Scientist: This site on a putative pterin-4-alpha-carbinolamine dehydratase from Hyphomicrobiales combines an exposed strand edge with a greasy helical face bordered by charges. How does a small binder satisfy backbone hydrogen bonds, oily surface and charged groups all at once?

The target is: MFRGIFRTYGSPGKRVNLKPSPGSIESQFVKETNMSERLSREARSAAVNELSGWSEVAGREAIARTFTFRDFNEAFGFMARVALVAEKSDHHPEWRNVYRTVEVVLATHDAGGVTERDIKLAEAMNAIARQFGVI

The starting minibinder is: EPYFVSRFDSKDDGGGDSKDSRRRFIERLLKNGKPNYLRLIRKGKMSEEDKRQFAEYFLELAEALR

Colleague: At the start, a binder strand pairs with the target's W95 and N97, while two binder helices cover the target's F72, F76, M79 and A80. Every structure here is a model, and every verdict on binding comes from a computed assessment of the interface, with nothing measured. Replacements are always in the binder, and residues numbered above 66 are always the target's. Each round is compared with the reference, the best design so far.

Scientist: Take F4P with S18R. F4 lies against M79 and N97 and shares a backbone hydrogen bond with N97, while S18 has no lasting contact. What happens?

Colleague: Predicted binding is weaker, and no reliable pose emerges. Proline lacks both the aromatic ring and the backbone NH, which may matter while position 4 holds N97, though S18R cannot be judged separately.

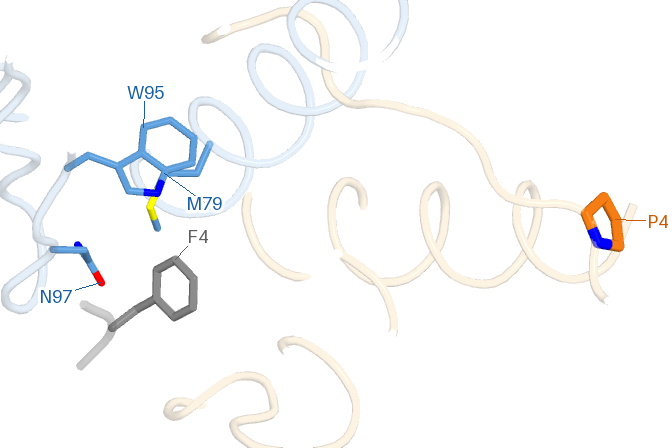
F4P near the target's M79, W95 and N97, with the old side chain gray, the new one orange and target residues blue. Throughout, dashed lines are the polar contacts of just the one model drawn; only those that persist from model to model count as bonds in the text.

Scientist: What about L29F and E60F? L29 rests on F76, M79 and A80, and E60 forms a salt bridge with R81.

Colleague: The pair is predicted to be harmful, leaving the placement uncertain. A ring may crowd the space leucine fills, and phenylalanine cannot pair with the charge of R81. The starting design remains the reference.

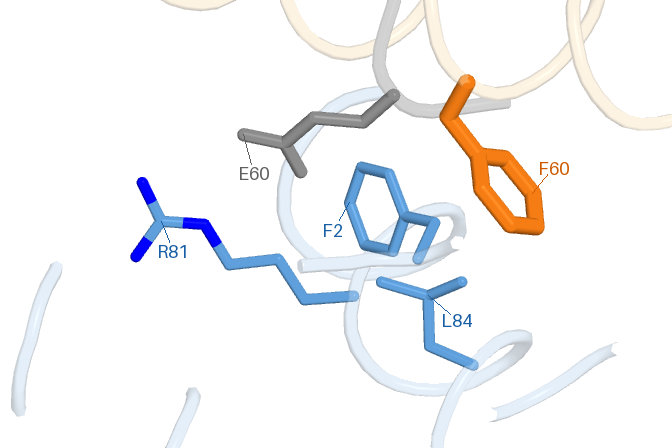
E60F beside the target's F2, R81 and L84.

Scientist: And D50Q with A55H? D50 contacts N73 but sits near the similarly charged D71, and A55 is off the interface.

Colleague: Predicted affinity is essentially unchanged, so neither is kept. Q50 retains N73 and hydrogen-bonds to D71, H55 finds no partner, and the binder's M46 now meets N73. Removing a repulsion looks attractive, but brings no evident gain here.

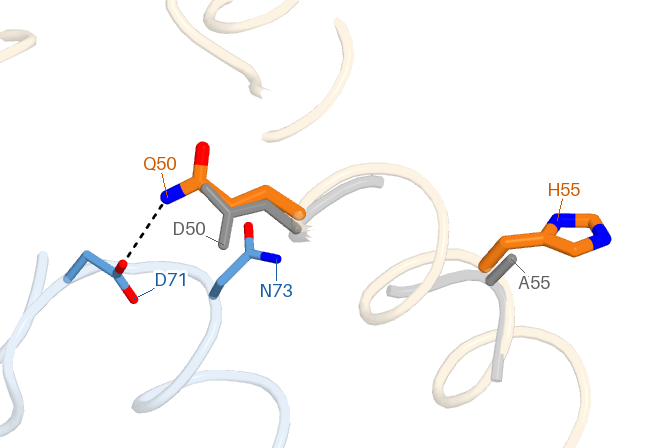
D50Q and A55H, with the target's D71 and N73.

Scientist: Consider S6F, G16Y and E60L. S6 pairs through its backbone with W95, G16 grazes D90, and E60 bridges to R81.

Colleague: This variant is predicted to bind worse, with no dependable pose. Losing the acid opposite R81 is again a suspect, as is restricting a flexible loop glycine, but the effects are entangled.

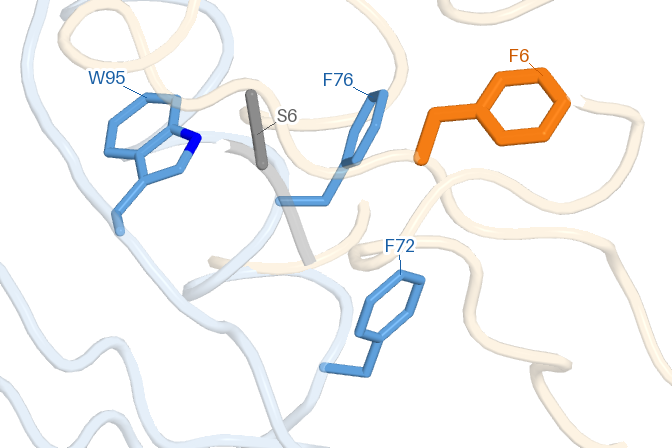
S6F with the target's F72, F76 and W95.

Scientist: How do F8Y, G14A and S21R fare? F8 leans on H92, G14 brushes D110, and S21 has no steady partner.

Colleague: Predicted affinity rises, and this becomes the reference. Y8 keeps H92 and adds backbone pairing with W95, R21 forms a salt bridge with D90, and A14 makes no lasting contact. The binder's Q53 also bonds to N73, while its Y3 leaves F72. Better strand pairing and a long cation reaching an acidic loop could both contribute.

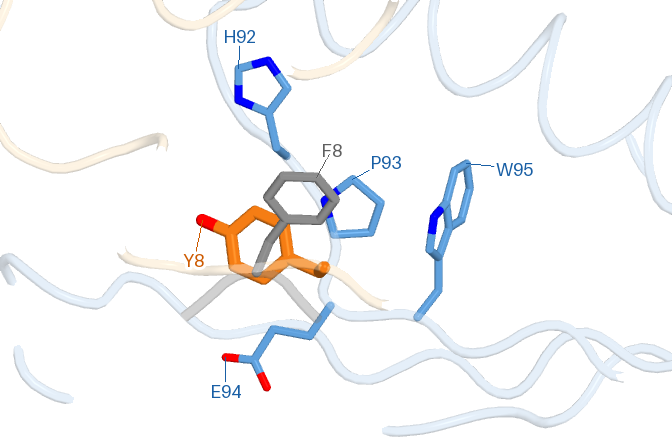
F8Y alongside the target's H92, P93, E94 and W95.

Scientist: What of S18R with K19E? S18 now just skims D90, and K19 is clear of the target.

Colleague: Together they are predicted to be helpful, and both carry forward. R18 settles against D90, while E19 stays free. More positive charge beside that acid is a plausible reason. S18R is also part of the first round's weaker variant, so its company seems to matter.

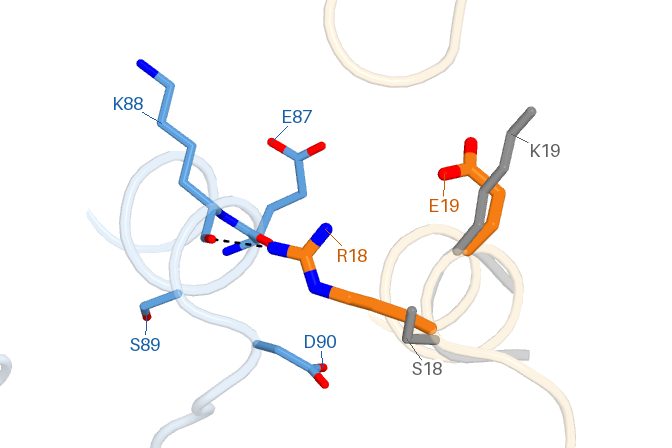
S18R and K19E, with the target's E87, K88, S89 and D90.

Scientist: Suppose we take R22K and K45L. R22 lies on E87 and forms a salt bridge with it, whereas loop residue K45 has no partner.

Colleague: Predicted binding is much weaker, and the model cannot place the binder confidently. Lysine keeps the charge but is shorter and offers fewer hydrogen bonds, so it may hold E87 less well in this setting.

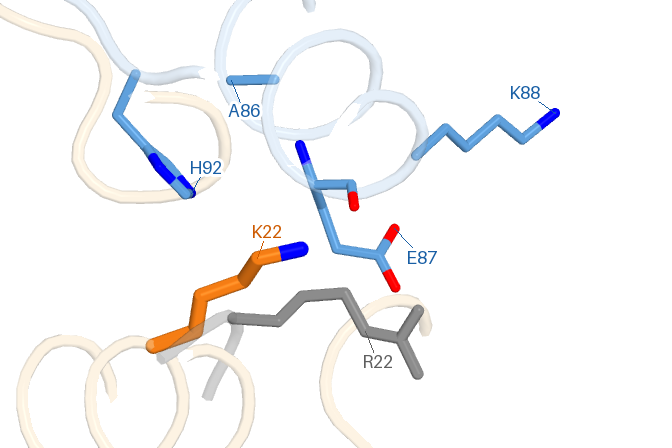
R22K near the target's A86, E87, K88 and H92.

Scientist: And if R22K, at that same E87 bridge, comes with D12H, in a loop position without target contact?

Colleague: That is a poorer predicted binder than the reference. Neither K22 nor H12 holds the target steadily. The lost bridge is a reasonable explanation for this reference, although R22K is never tested alone.

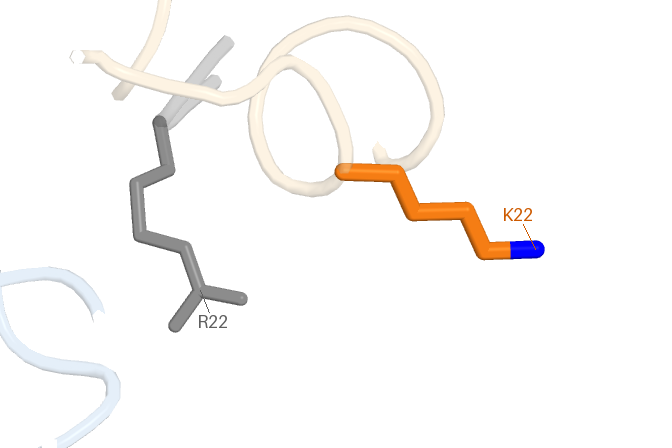
R22K, with no target residue close enough to be drawn.

Scientist: What about S6Y, R22K, R28S and D50Q? S6 pairs with and touches W95, R22 bridges to E87, R28 is free, and D50 sits near the like charge of D71.

Colleague: The combination is predicted to bind better and becomes the reference. The pose shifts: Y6 lies across M79, W95 and N97, hydrogen-bonds to W95, and pairs with the backbone of N97. K22 rests on E87, Q50 bonds to D71 and touches N73, and S28 stays free. The binder's V5 gains V98 and its S10 gains H92, while its F4 gives up M79 and N97.

Tyrosine may suit this spot by offering both a ring and a polar tip, though no variant isolates it. Evidently R22K can be accommodated in this arrangement.

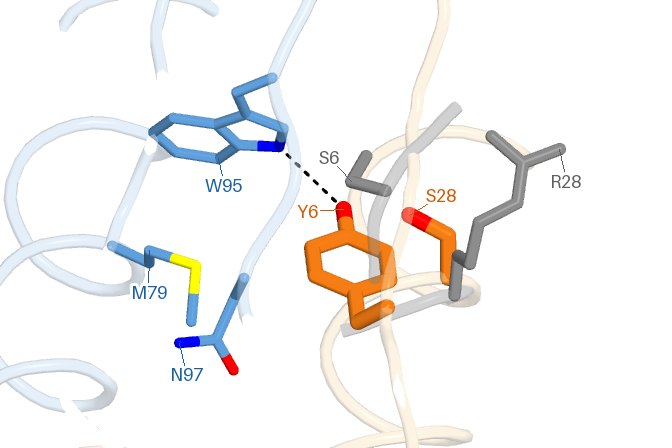
S6Y and R28S, with the target's M79, W95 and N97.

Scientist: Now K11A, G16A, N36D and E60D. K11 touches H109, G16 has no partner, N36 lies on F72, and E60 reaches both R81 and L84. What follows?

Colleague: Predicted affinity falls sharply, with no trustworthy pose. Alanine may be too short for H109, D36 would put a charge against an aromatic ring, and D60 may not reach R81. Any of these could be responsible.

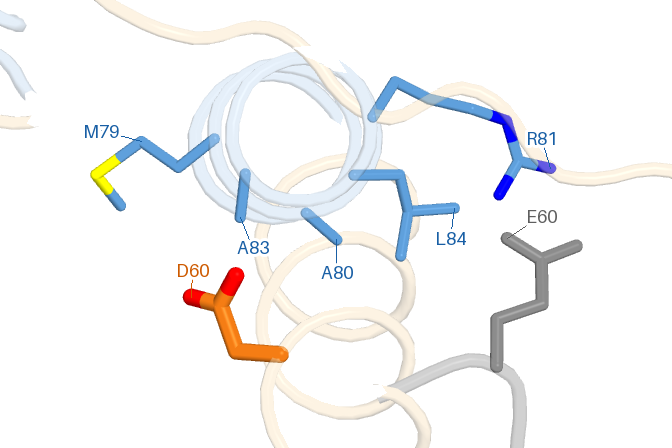
E60D with the target's M79, A80, R81, A83 and L84.

Scientist: How about F4P, K45L and A62R? F4 now only grazes N97, and the other two are off the interface.

Colleague: Predicted binding is stronger, and all three join the reference. P4 lightly brushes N97, V98 and Y99, while L45 and R62 touch nothing steadily. The binder's I26 gains E87, but a few contacts with A86 and N73 go. Proline is probably tolerable now that Y6 has taken over the pairing with N97. The contacts do not explain the gain itself.

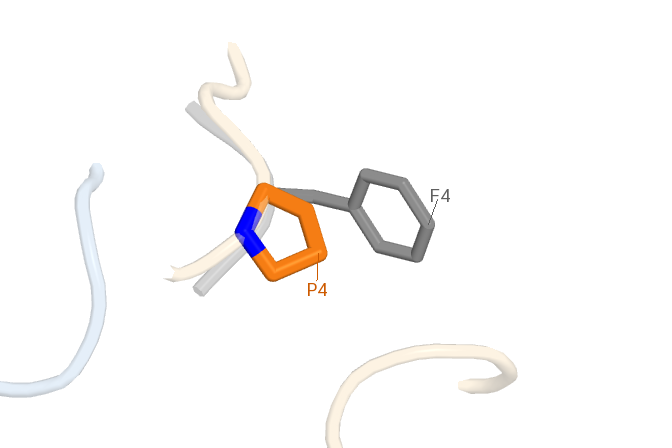
F4P, with no target residue near enough to show.

Scientist: Take Y6K, Y37D, L40I and E60Q. Y6 spans M79, W95 and N97, Y37 skims F72, L40 sits on F72, and E60 at this point only grazes L84. What then?

Colleague: They are predicted to be very harmful, and no convincing pose remains. Lysine would replace a ring with a charge on a largely greasy patch, and two replacements disturb the surroundings of F72. The blame cannot be divided.

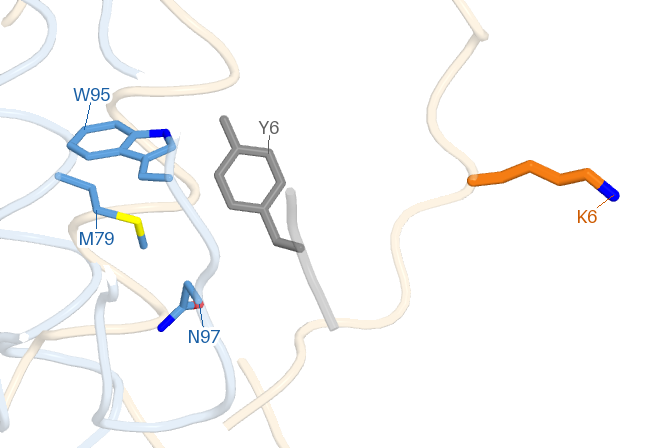
Y6K near the target's M79, W95 and N97.

Scientist: And Y6W, K11Y, F25R and L40W? Y6 and L40 sit as before, K11 holds H109 with help from a backbone hydrogen bond, and F25 nestles among A83, H92, P93 and W95.

Colleague: This is a far poorer predicted binder, in a shifted pose. W6 keeps M79 and N97 but loses W95, Y11 touches H109 without the hydrogen bond, and W40 covers F72 and Y99. R25 bridges to E87 and bonds to H92, yet leaves A83, P93 and W95, and the binder's R21 loses D90. A new salt bridge probably cannot repay emptying a hydrophobic hollow.

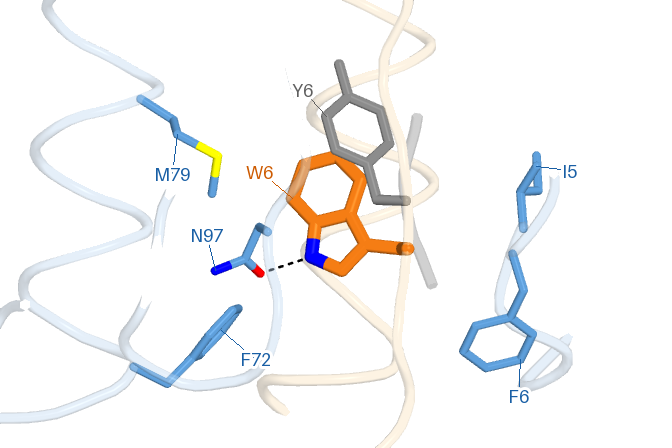
Y6W with the target's I5, F6, F72, M79 and N97.

Scientist: What do R21G and R23E do? R21 forms the salt bridge with D90, and R23 has no partner.

Colleague: The variant is predicted to bind much worse. Neither new residue holds the target, and the binder shifts: its R24 picks up E87, but its Y6 loses contacts with M79, W95 and N97. Glycine removes the D90 bridge and may loosen the helix, while E23 reverses a charge on a helix that faces target acids.

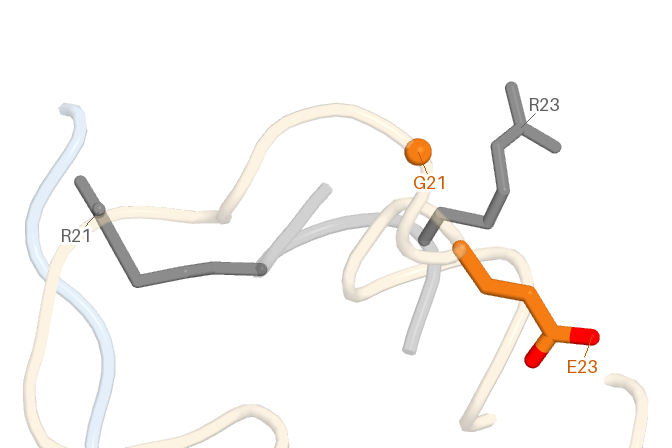
R21G and R23E, with no target residue within drawing range.

Scientist: What about Y8F, R23Q and L40I? Y8 pairs with the backbone of W95, R23 is free, and L40 rests on F72.

Colleague: Modest as they look, predicted affinity falls steeply and the pose becomes uncertain. Isoleucine branches near the backbone and may fit a helix against F72 less well. The hydroxyl of Y8 could matter too, although its bond to W95 uses the backbone.

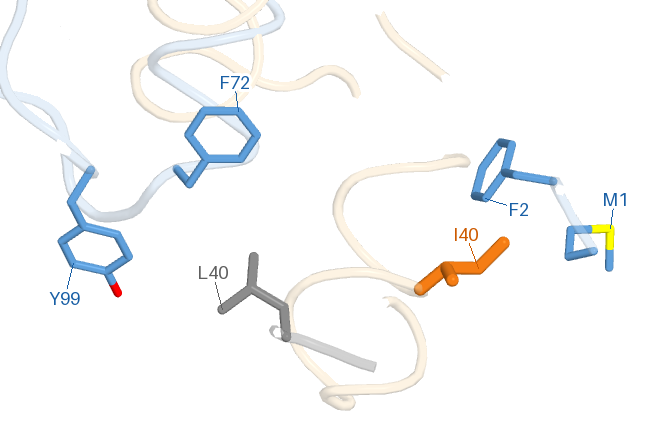
L40I near the target's M1, F2, F72 and Y99.

Scientist: Consider D9Y and F54Y. D9 lies against E94 despite their matching charges, and F54 sits on F72 and F76. How does that go?

Colleague: Predicted binding is far weaker. In a shifted pose, Y9 merely brushes P93, E94 and W95, and Y54 leaves both rings to graze N73. The binder's Y37 moves onto F72 and N73, while its Y6 loses W95. Burying a hydroxyl among phenylalanines may be costly, and any relief of repulsion fails to compensate.

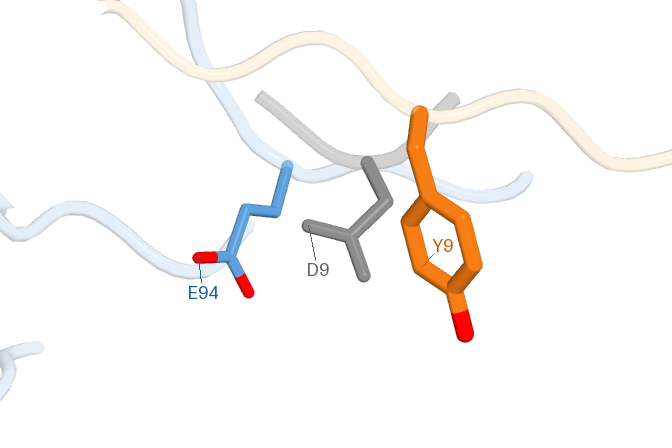
D9Y beside the target's E94.

Scientist: And P35I with Y57H? P35 sits in the first helix without target contact, and Y57 covers F76, G77 and F132.

Colleague: The pair is predicted to be helpful and enters the reference. H57 keeps the same partners, and I35 has none. The binder's R7 gains R96 and its E60 gains L84, though its Y6 lets go of W95. Removing a proline may steady the helix, or a smaller ring may fit better, but the contacts do not decide it.

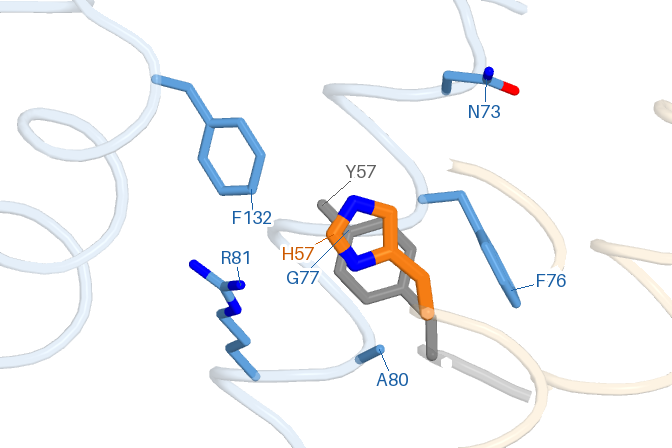
Y57H with the target's N73, F76, G77, A80, R81 and F132.

Scientist: What of S10A, I26L and Q53S? S10 touches H92 and bonds to its backbone, I26 skims A83 and E87, and Q53 skims N73.

Colleague: They are predicted to be harmless but bring no gain, so the reference stands. A10 touches H92 without the hydrogen bond, L26 rests on E87, and S53 bonds to N73. Small losses and gains may cancel.

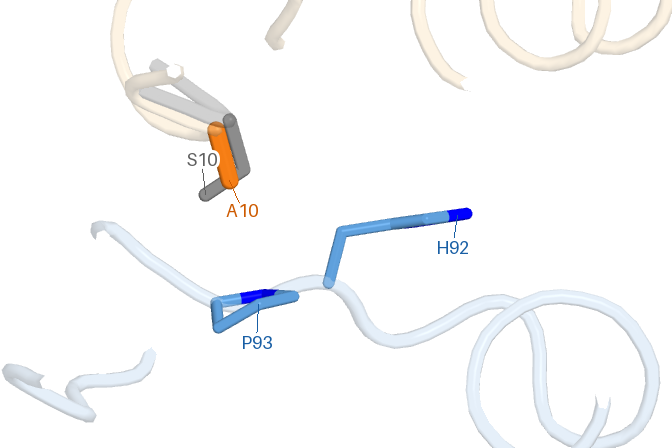
S10A next to the target's H92 and P93.

Scientist: Which design comes out best overall?

Colleague: The one completed by P35I and Y57H, which is predicted to bind far better than the start, with a confidently modelled interface.

Its sequence is: EPYPVYRYDSKDDAGGDREDRKRRFIESLLKNGKINYLRLIRKGLMSEEQKRQFAEHFLELREALR

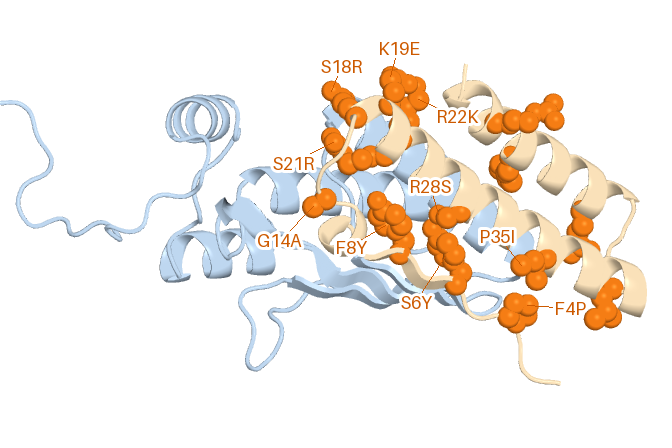
The final complex, with the target pale blue, the binder pale orange and side chains that differ from the start as orange spheres.

Scientist: So what does this target want from a binder?

Colleague: The predictions favor a strand that pairs with the target's W95 and N97, here through Y8 and Y6. They favor nonpolar side chains on the greasy surface: F25 among A83, P93 and W95, L29 on M79, L40 on F72, and F54, F58 and L61 around F76, with a compact ring at 57. At the border they favor arginines at 18 and 21 near D90, a cation at 22 beside E87, and glutamate at 60 opposite R81.

Variants that put charged or polar groups at 25 or 54, exchange the leucine at 40, replace the glutamate at 60 or strip the arginine from 21 all fare worse in the predictions, as does proline at 4 while that position still pairs with N97. Because these replacements come in groups, each is a caution, and its effect may change with the pose.